User: The target is a DUF2288 domain-containing protein from Polyangiaceae.

Target sequence: MREQLAKTLGEVFWTDLRAHAVRDGVILVAADLDLLDVGEAIAANDAAKVQAWIAAGKLTKPTAEDLARWPLQLDLRFLSLVVAPFVLVRRPASPPPS

Starting antibody Fv, numbered sequentially along each chain: VH: QVQLQESGPGLVKPSQTLSLTCSFSGFPNSTDWDTIGWIRQPSGKGLEWLAHIYYDDRTRYNPSLKSRLTISKDTSKNQVSLKITSVTAADTAVYFCAHTLYYSANFDYWGQGTLVTVSS VL: DIQMTQSTSSLSASVGDRVTITCRASQSIDNVLNWYQQKPGKAVKLLIYYASNLYSGVPSRFSGSGSGTDYTLTISSLQQEDFATYFCQQMYDYPYTFGQGTKLEIK

Predicted structure:
Amino acid sequence: MREQLAKTLGEVFWTDLRAHAVRDGVILVAADLDLLDVGEAIAANDAAKVQAWIAAGKLTKPTAEDLARWPLQLDLRFLSLVVAPFVLVRRPASPPPS
Amino acid sequence: QVQLQESGPGLVKPSQTLSLTCSFSGFPNSTDWDTIGWIRQPSGKGLEWLAHIYYDDRTRYNPSLKSRLTISKDTSKNQVSLKITSVTAADTAVYFCAHTLYYSANFDYWGQGTLVTVSS
Amino acid sequence: DIQMTQSTSSLSASVGDRVTITCRASQSIDNVLNWYQQKPGKAVKLLIYYASNLYSGVPSRFSGSGSGTDYTLTISSLQQEDFATYFCQQMYDYPYTFGQGTKLEIK
Repeated sequence: MREQLAKTLGEVFWTDLRAHAVRDGVILVAADLDLLDVGEAIAANDAAKVQAWIAAGKLTKPTAEDLARWPLQLDLRFLSLVVAPFVLVRRPASPPPS
Repeated sequence: QVQLQESGPGLVKPSQTLSLTCSFSGFPNSTDWDTIGWIRQPSGKGLEWLAHIYYDDRTRYNPSLKSRLTISKDTSKNQVSLKITSVTAADTAVYFCAHTLYYSANFDYWGQGTLVTVSS
Repeated sequence: DIQMTQSTSSLSASVGDRVTITCRASQSIDNVLNWYQQKPGKAVKLLIYYASNLYSGVPSRFSGSGSGTDYTLTISSLQQEDFATYFCQQMYDYPYTFGQGTKLEIK
């Protein structure tokens, strides 16, 4: 399971994610979580782990602001992992303060 | 633990607005992650998905009925409501509410359904 | 819209039989296919999700298989409580759609 999921791990652009976002299939994962750990838990239906992450604000869906902003950031890369029908995506790092 | 229950008027006259309420309990405190949808079944027919509302108030509607449907959520009451305007006899059905999690692509809990008859 | 077709609307069987119910999607749905059990006056129950995953608390005599457009639900040894109507459903894309149902009746 984990090894099969890892084959889909990679960096993508917004254009690769847009269709998934339209279907409400994008899940944002906090920077301190391992995408493979999260993907494995979702694929195994480990509700206790997943619900704990959601309650901690570590798994979210894109906001309306995200969906408006990201298409304009053509160079932005997203680390992603496919757990069909969903795509897990690490929220891109914010630019350092000026 | 998880319980969903539909309530509705039973009988509605043609051209009126049908209002349905789904009351739910037994979910975790984070209602922002719960998604409630509505499915109906006309007598002797199959199931038809109508709408759902996400934890963040995003809504999706079946395009075949979209102009007549409004789904809304009252988190303080643990309720989701559906309104169908301008009803006809074709809207006579058993109406179910059902739950899905935003990271699941299935309806894991359903209510028992409530019959609504549209008749003069 | 993705159409879901269950070619058999009614099926007669006896306790102990192996029963197979089929479902076809009008396009590939990438295994985002659920099976539900409906009995009169009762809440609908989820049996199988993502084509082949058994939902928690569902007896192991139920299994799902298939890919692409063609899916099946199998009951390996039919029990008295399994007489019900069975629906397939896709959640791949909006609008979500159901098959018309297969009623499993006692012979």

Every structure and effect on binding here is a computational prediction, not a measurement.

What does heavy chain (HC) p.Thr31Asn do?

Advisor: HC Thr31, in CDR-H1, has no steady target contact. The substitution is predicted to improve binding and enters the working design. Asparagine hydrogen-bonds to target Gln51, which probably helps, though neighboring contacts also rearrange.

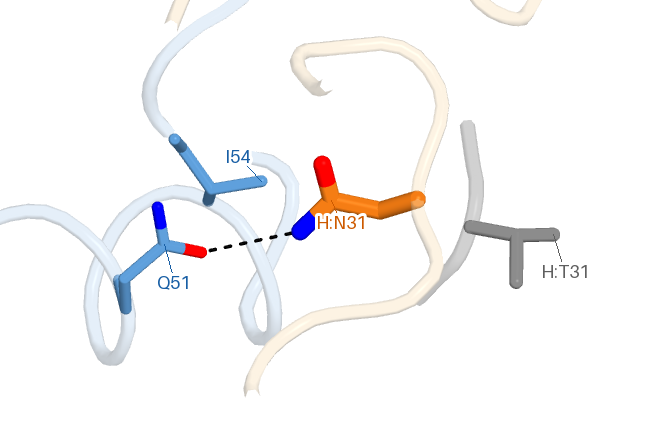
HC p.Thr31Asn, with the old side chain gray, the new one orange, and target Gln51 and Ile54 blue. Throughout, dashed lines are the polar contacts of just the one model drawn; the text follows the consensus of the predictions, so the two can differ.

User: What about HC p.Arg60Tyr and p.Ala105Gly with light chain (LC) p.Asp93Gly and p.Tyr94His?

Advisor: HC Arg60 and LC Tyr94 bond to target Asp24, both LC residues meet target Arg23, and HC Ala105 rests on target Pro85 and Phe86. This variant is expected to be a much weaker binder. It has no reliable docking position. Disturbing the Asp24 partners may contribute, but no substitution is isolated.

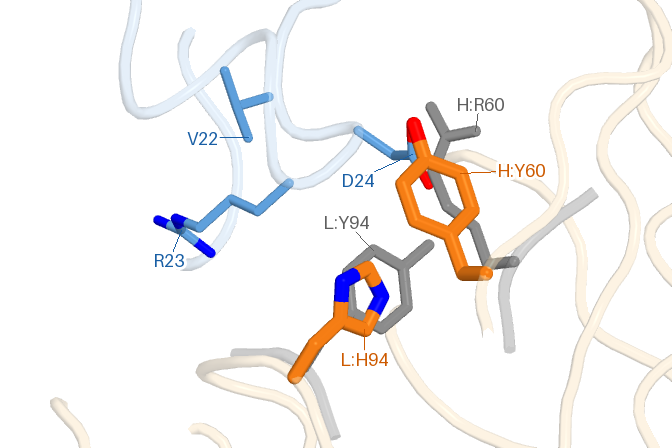
HC p.Arg60Tyr and LC p.Tyr94His with target Val22, Arg23 and Asp24.

User: And LC p.Met91Phe?

Advisor: LC Met91, in CDR-L3, grazes target Pro85. The change is predicted to be severely damaging. No dependable complex emerges, perhaps because a rigid ring cannot fit where flexible methionine does.

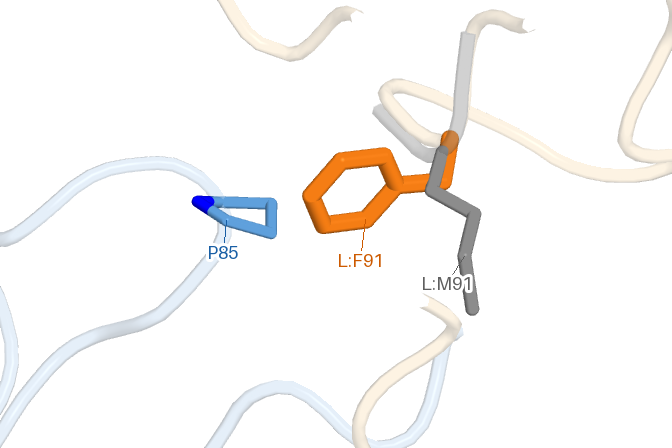
LC p.Met91Phe overlaid on the earlier pose, beside target Pro85.

User: Next door, LC p.Tyr92Phe?

Advisor: LC Tyr92 lightly touches target Arg23 and Pro85. The substitution is predicted to be tolerated, but is not kept. Phenylalanine makes the same light contacts, suggesting the hydroxyl adds little.

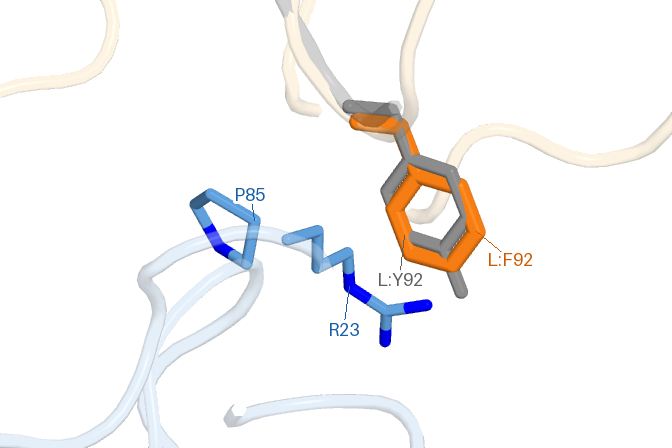
LC p.Tyr92Phe with target Arg23 and Pro85.

User: How does HC p.Asn106Phe fare?

Advisor: HC Asn106, in CDR-H3, makes no lasting target contact. The modelled interaction gets much stronger, and the working design takes the substitution. The ring lies against target Asn45, plausibly filling space that asparagine leaves empty.

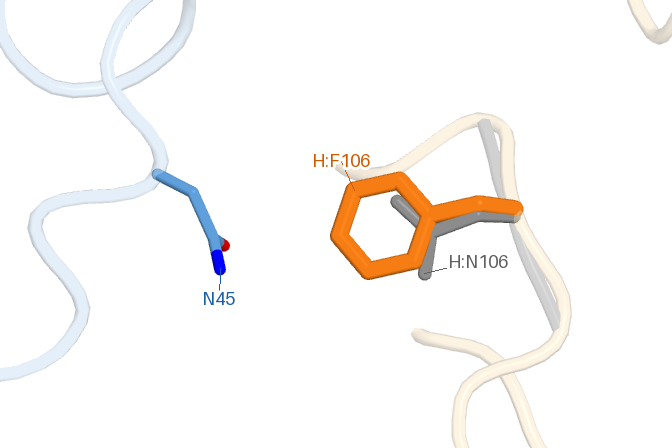
HC p.Asn106Phe with target Asn45.

User: What about HC p.Thr35Ile, p.Leu101Gly, p.Ser104Arg and p.Ala105Pro together?

Advisor: HC Thr35 lacks steady contact, HC Leu101 grazes target Gln51, HC Ser104 brushes target Asn45 and Phe86, and HC Ala105 meets target Pro85 and Phe86. The set is predicted to impair binding greatly. The arginine and proline keep their predecessors' contacts, but the glycine makes none, and HC Asp32 loses its bonds to target Lys61. Altered CDR-H3 flexibility may be responsible.

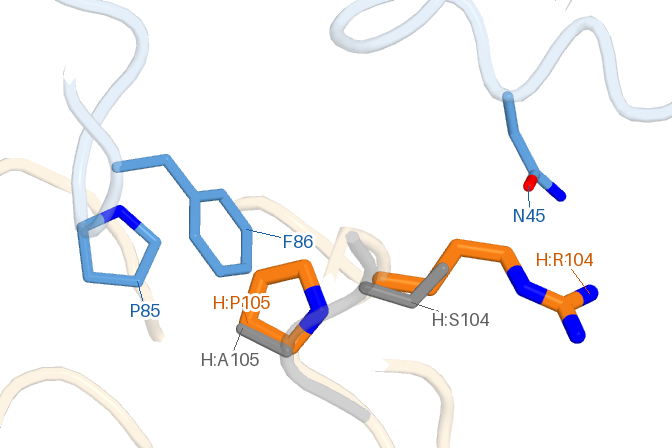
HC p.Ala105Pro and p.Ser104Arg with target Asn45, Pro85 and Phe86.

User: And HC p.Ser30Ile?

Advisor: HC Ser30 has no regular target partner. Predicted binding is about the same, and serine stays. Isoleucine finds no partner either, which may explain the indifference.

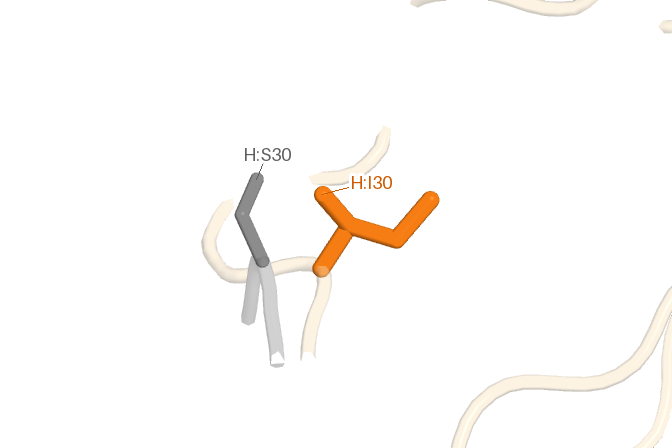
HC p.Ser30Ile, with no target residue close enough to draw.

User: What of HC p.Asn29Leu, p.Tyr54Ser and p.Arg60Tyr with LC p.Val32Leu?

Advisor: HC Asn29 touches target Gln51, HC Tyr54 and Arg60 bond to target Asp24, and LC Val32 sits against target Ala84 and Pro85. The modelled interaction gets far weaker. LC Leu32 keeps its contacts and HC Tyr60 hydrogen-bonds to Asp24, but HC Ser54 only skims the target, and HC Leu29 and Asn31 lose hold of Gln51. Loosening both polar sites is a plausible cause.

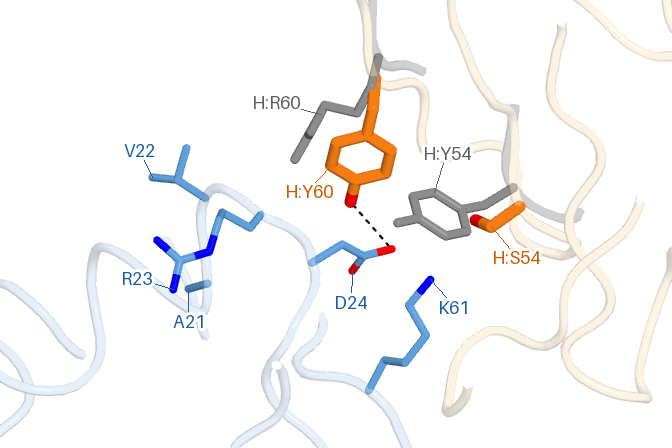
HC p.Arg60Tyr and p.Tyr54Ser with target Arg23, Asp24 and Lys61.

User: What does HC p.Tyr54Arg do?

Advisor: HC Tyr54, in CDR-H2, packs against and hydrogen-bonds to target Asp24. The substitution is predicted to be tolerated, leaving the working design as it is. Arginine loses those contacts and nears the similarly charged target Lys61; a new hydrogen bond from LC Tyr92 to target Arg23 may compensate.

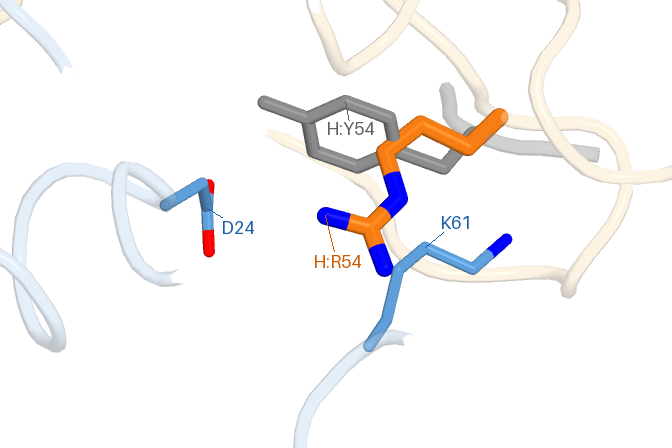
HC p.Tyr54Arg with target Asp24 and Lys61.

User: And HC p.Asp57Gly?

Advisor: HC Asp57 has no steady target contact. The modelled interaction hardly changes, and aspartate stays. Glycine neither makes nor disturbs contacts, so this side chain seems dispensable.

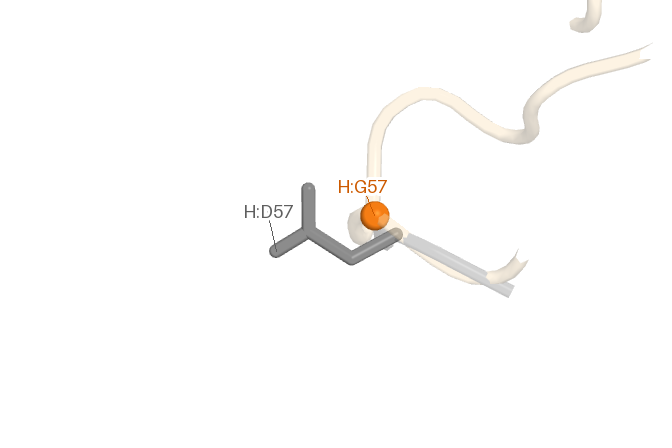
HC p.Asp57Gly, with no target residue within drawing range.

User: How about HC p.Tyr103Phe?

Advisor: HC Tyr103, in CDR-H3, lies on target Val50 and Ile54 and hydrogen-bonds to Gln51 in the same helix. The variant is expected to be a far weaker binder. The pose shifts, placing the ring against target Ile27, Ile54, Leu59, Thr60 and Lys61, while CDR-H1 contacts with Gln51 vanish. The hydroxyl apparently holds the antibody in register.

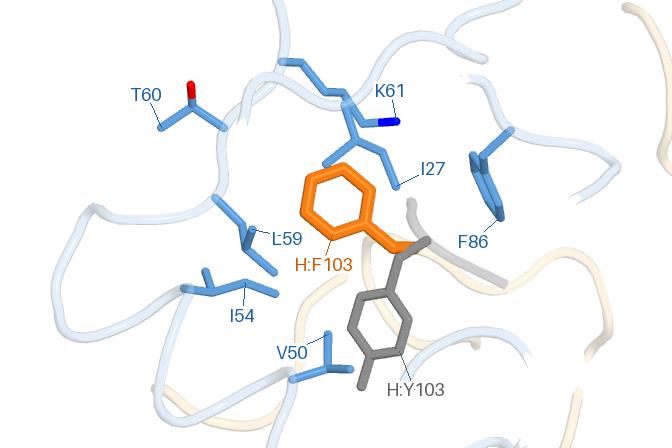
HC p.Tyr103Phe with target Ile27, Val50, Ile54 and Lys61.

User: What about HC p.Ser30Ile, p.Tyr54Arg, p.Tyr55Leu and p.Arg60Tyr?

Advisor: Of these, only HC Tyr54 and Arg60 steadily engage the target, both at Asp24. Predicted binding stays level, and the set is not adopted. HC Arg54 now forms the salt bridge and HC Tyr60 the hydrogen bond, so the positions seem to trade roles.

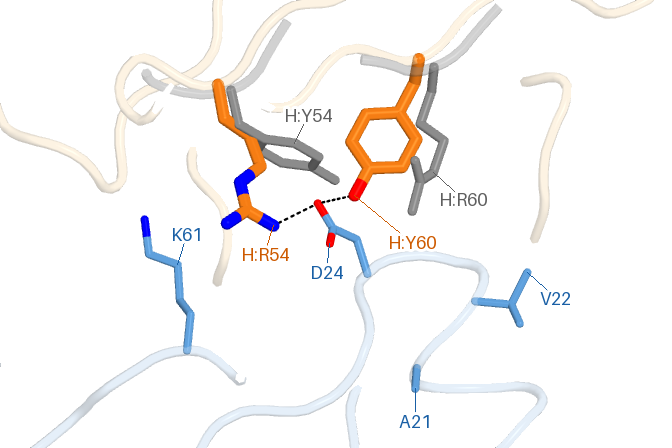
HC p.Tyr54Arg and p.Arg60Tyr with target Val22, Asp24 and Lys61.

User: And HC p.Phe106Thr?

Advisor: HC Phe106 leans on target Asn45. Replacing it is predicted to be highly damaging. Threonine makes no steady contact, supporting the idea that this position needs bulk and reach.

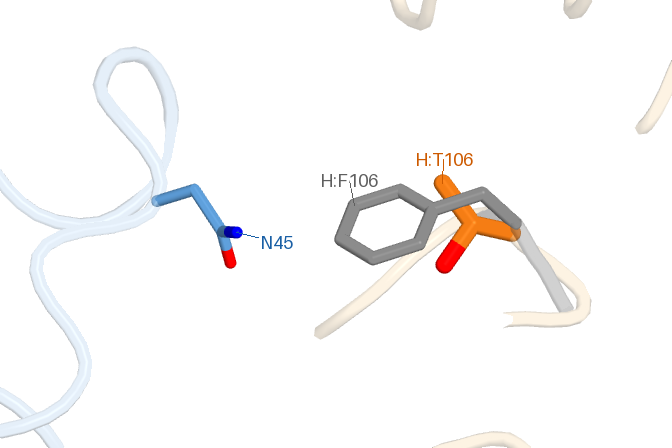
HC p.Phe106Thr with target Asn45.

User: How does HC p.Tyr54Lys fare?

Advisor: HC Tyr54 offers target Asp24 packing and a hydrogen bond. With lysine, the modelled interaction gets weaker. Lysine still packs there and forms a salt bridge, so the contacts do not explain the loss.

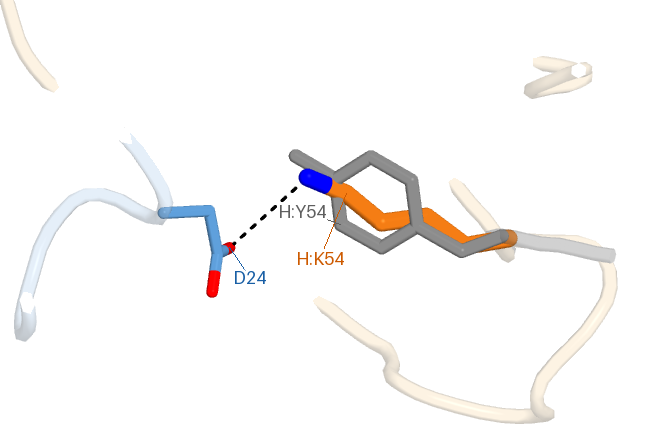
HC p.Tyr54Lys with target Asp24.

User: What of HC p.Asn29Leu, p.Trp33Gln and p.Tyr103Arg with LC p.Tyr92Glu?

Advisor: HC Asn29 and Tyr103 meet the target helix around Gln51, HC Trp33 covers target Ile27, Ile54 and Leu59 through Lys61, and LC Tyr92 brushes target Arg23, Ala84 and Pro85. The combination is predicted to impair binding severely. Its placement is too uncertain to assign contacts, but losing both HC aromatics from a largely hydrophobic patch probably contributes.

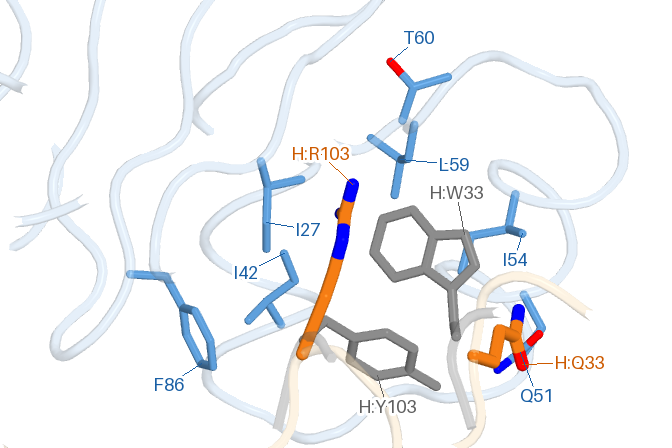
HC p.Tyr103Arg and p.Trp33Gln overlaid on the earlier pose, with target Ile27, Gln51, Ile54 and Leu59.

User: And HC p.Asp32Tyr, p.Arg58Lys, p.Tyr103Asn and p.Phe106Leu?

Advisor: HC Asp32 bonds to target Lys61, HC Arg58 grazes target Asp24 and Lys61, HC Tyr103 holds the target's Gln51 helix, and HC Phe106 meets target Asn45. A much weaker binder is expected. No trustworthy pose results. The single substitutions point to HC positions 103 and 106 as likely contributors.

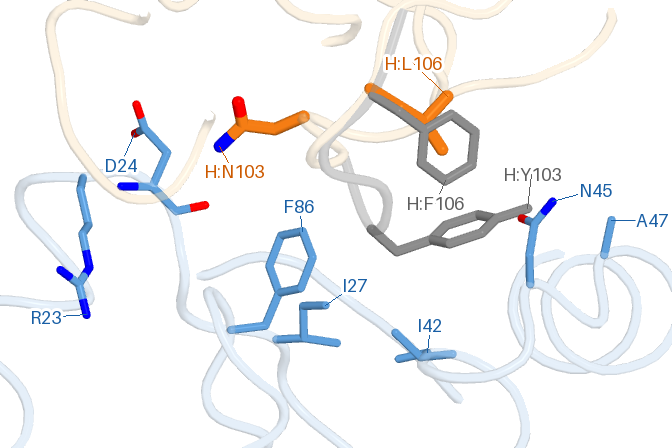
HC p.Tyr103Asn and p.Phe106Leu overlaid on the earlier pose, with target Ile42, Asn45, Ala47 and Phe86.

User: What about HC p.Ser30Ile, p.Thr35Ile, p.Tyr54Arg and p.Tyr55Leu?

Advisor: Only HC Tyr54 has a steady partner, target Asp24. The set is predicted to be advantageous and joins the working design. HC Arg54 salt-bridges Asp24 despite nearby target Lys61, and HC Arg60 gains a hydrogen bond to the backbone of target Val22. The other new residues make no steady target contact. Arginines converging on Asp24 may help, but no substitution can be credited alone.

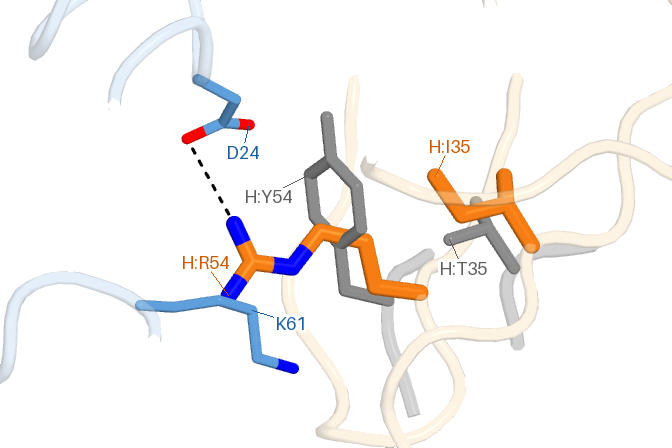
HC p.Tyr54Arg and p.Thr35Ile with target Asp24 and Lys61.

User: Which design ranks highest overall?

Advisor: The one carrying HC p.Ser30Ile, p.Thr31Asn, p.Thr35Ile, p.Tyr54Arg, p.Tyr55Leu and p.Asn106Phe, with LC unchanged. It is expected to be a far stronger binder than the start.

Its sequence: VH: QVQLQESGPGLVKPSQTLSLTCSFSGFPNINDWDIIGWIRQPSGKGLEWLAHIRLDDRTRYNPSLKSRLTISKDTSKNQVSLKITSVTAADTAVYFCAHTLYYSAFFDYWGQGTLVTVSS VL: DIQMTQSTSSLSASVGDRVTITCRASQSIDNVLNWYQQKPGKAVKLLIYYASNLYSGVPSRFSGSGSGTDYTLTISSLQQEDFATYFCQQMYDYPYTFGQGTKLEIK

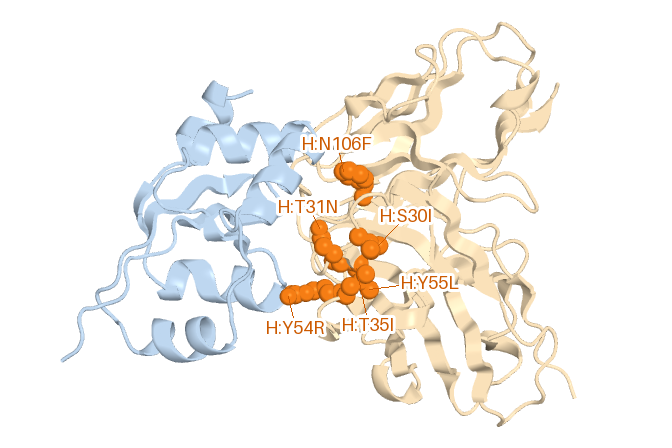
The final complex, with the target pale blue, the binder pale orange and side chains differing from the start as orange spheres.

User: What does this target want from a binder?

Advisor: The predictions favor aromatics at the center: HC Phe106 against target Asn45, and HC Tyr103, hydroxyl included, on target Val50, Gln51 and Ile54. HC Trp33 and Tyr102 cover the adjoining surface, though neither is varied alone.

Around these, they favor matched polar partners: HC Asn31 for target Gln51, HC Asp32 for target Lys61, and HC Arg54, Arg58 and Arg60 for target Asp24. Small nonpolar HC Ala105 and LC Val32 sit against target Pro85.

They disfavor small polar residues at HC 106, phenylalanine at HC 103 or LC 91, and lysine at HC 54, where an opposite charge alone is not enough.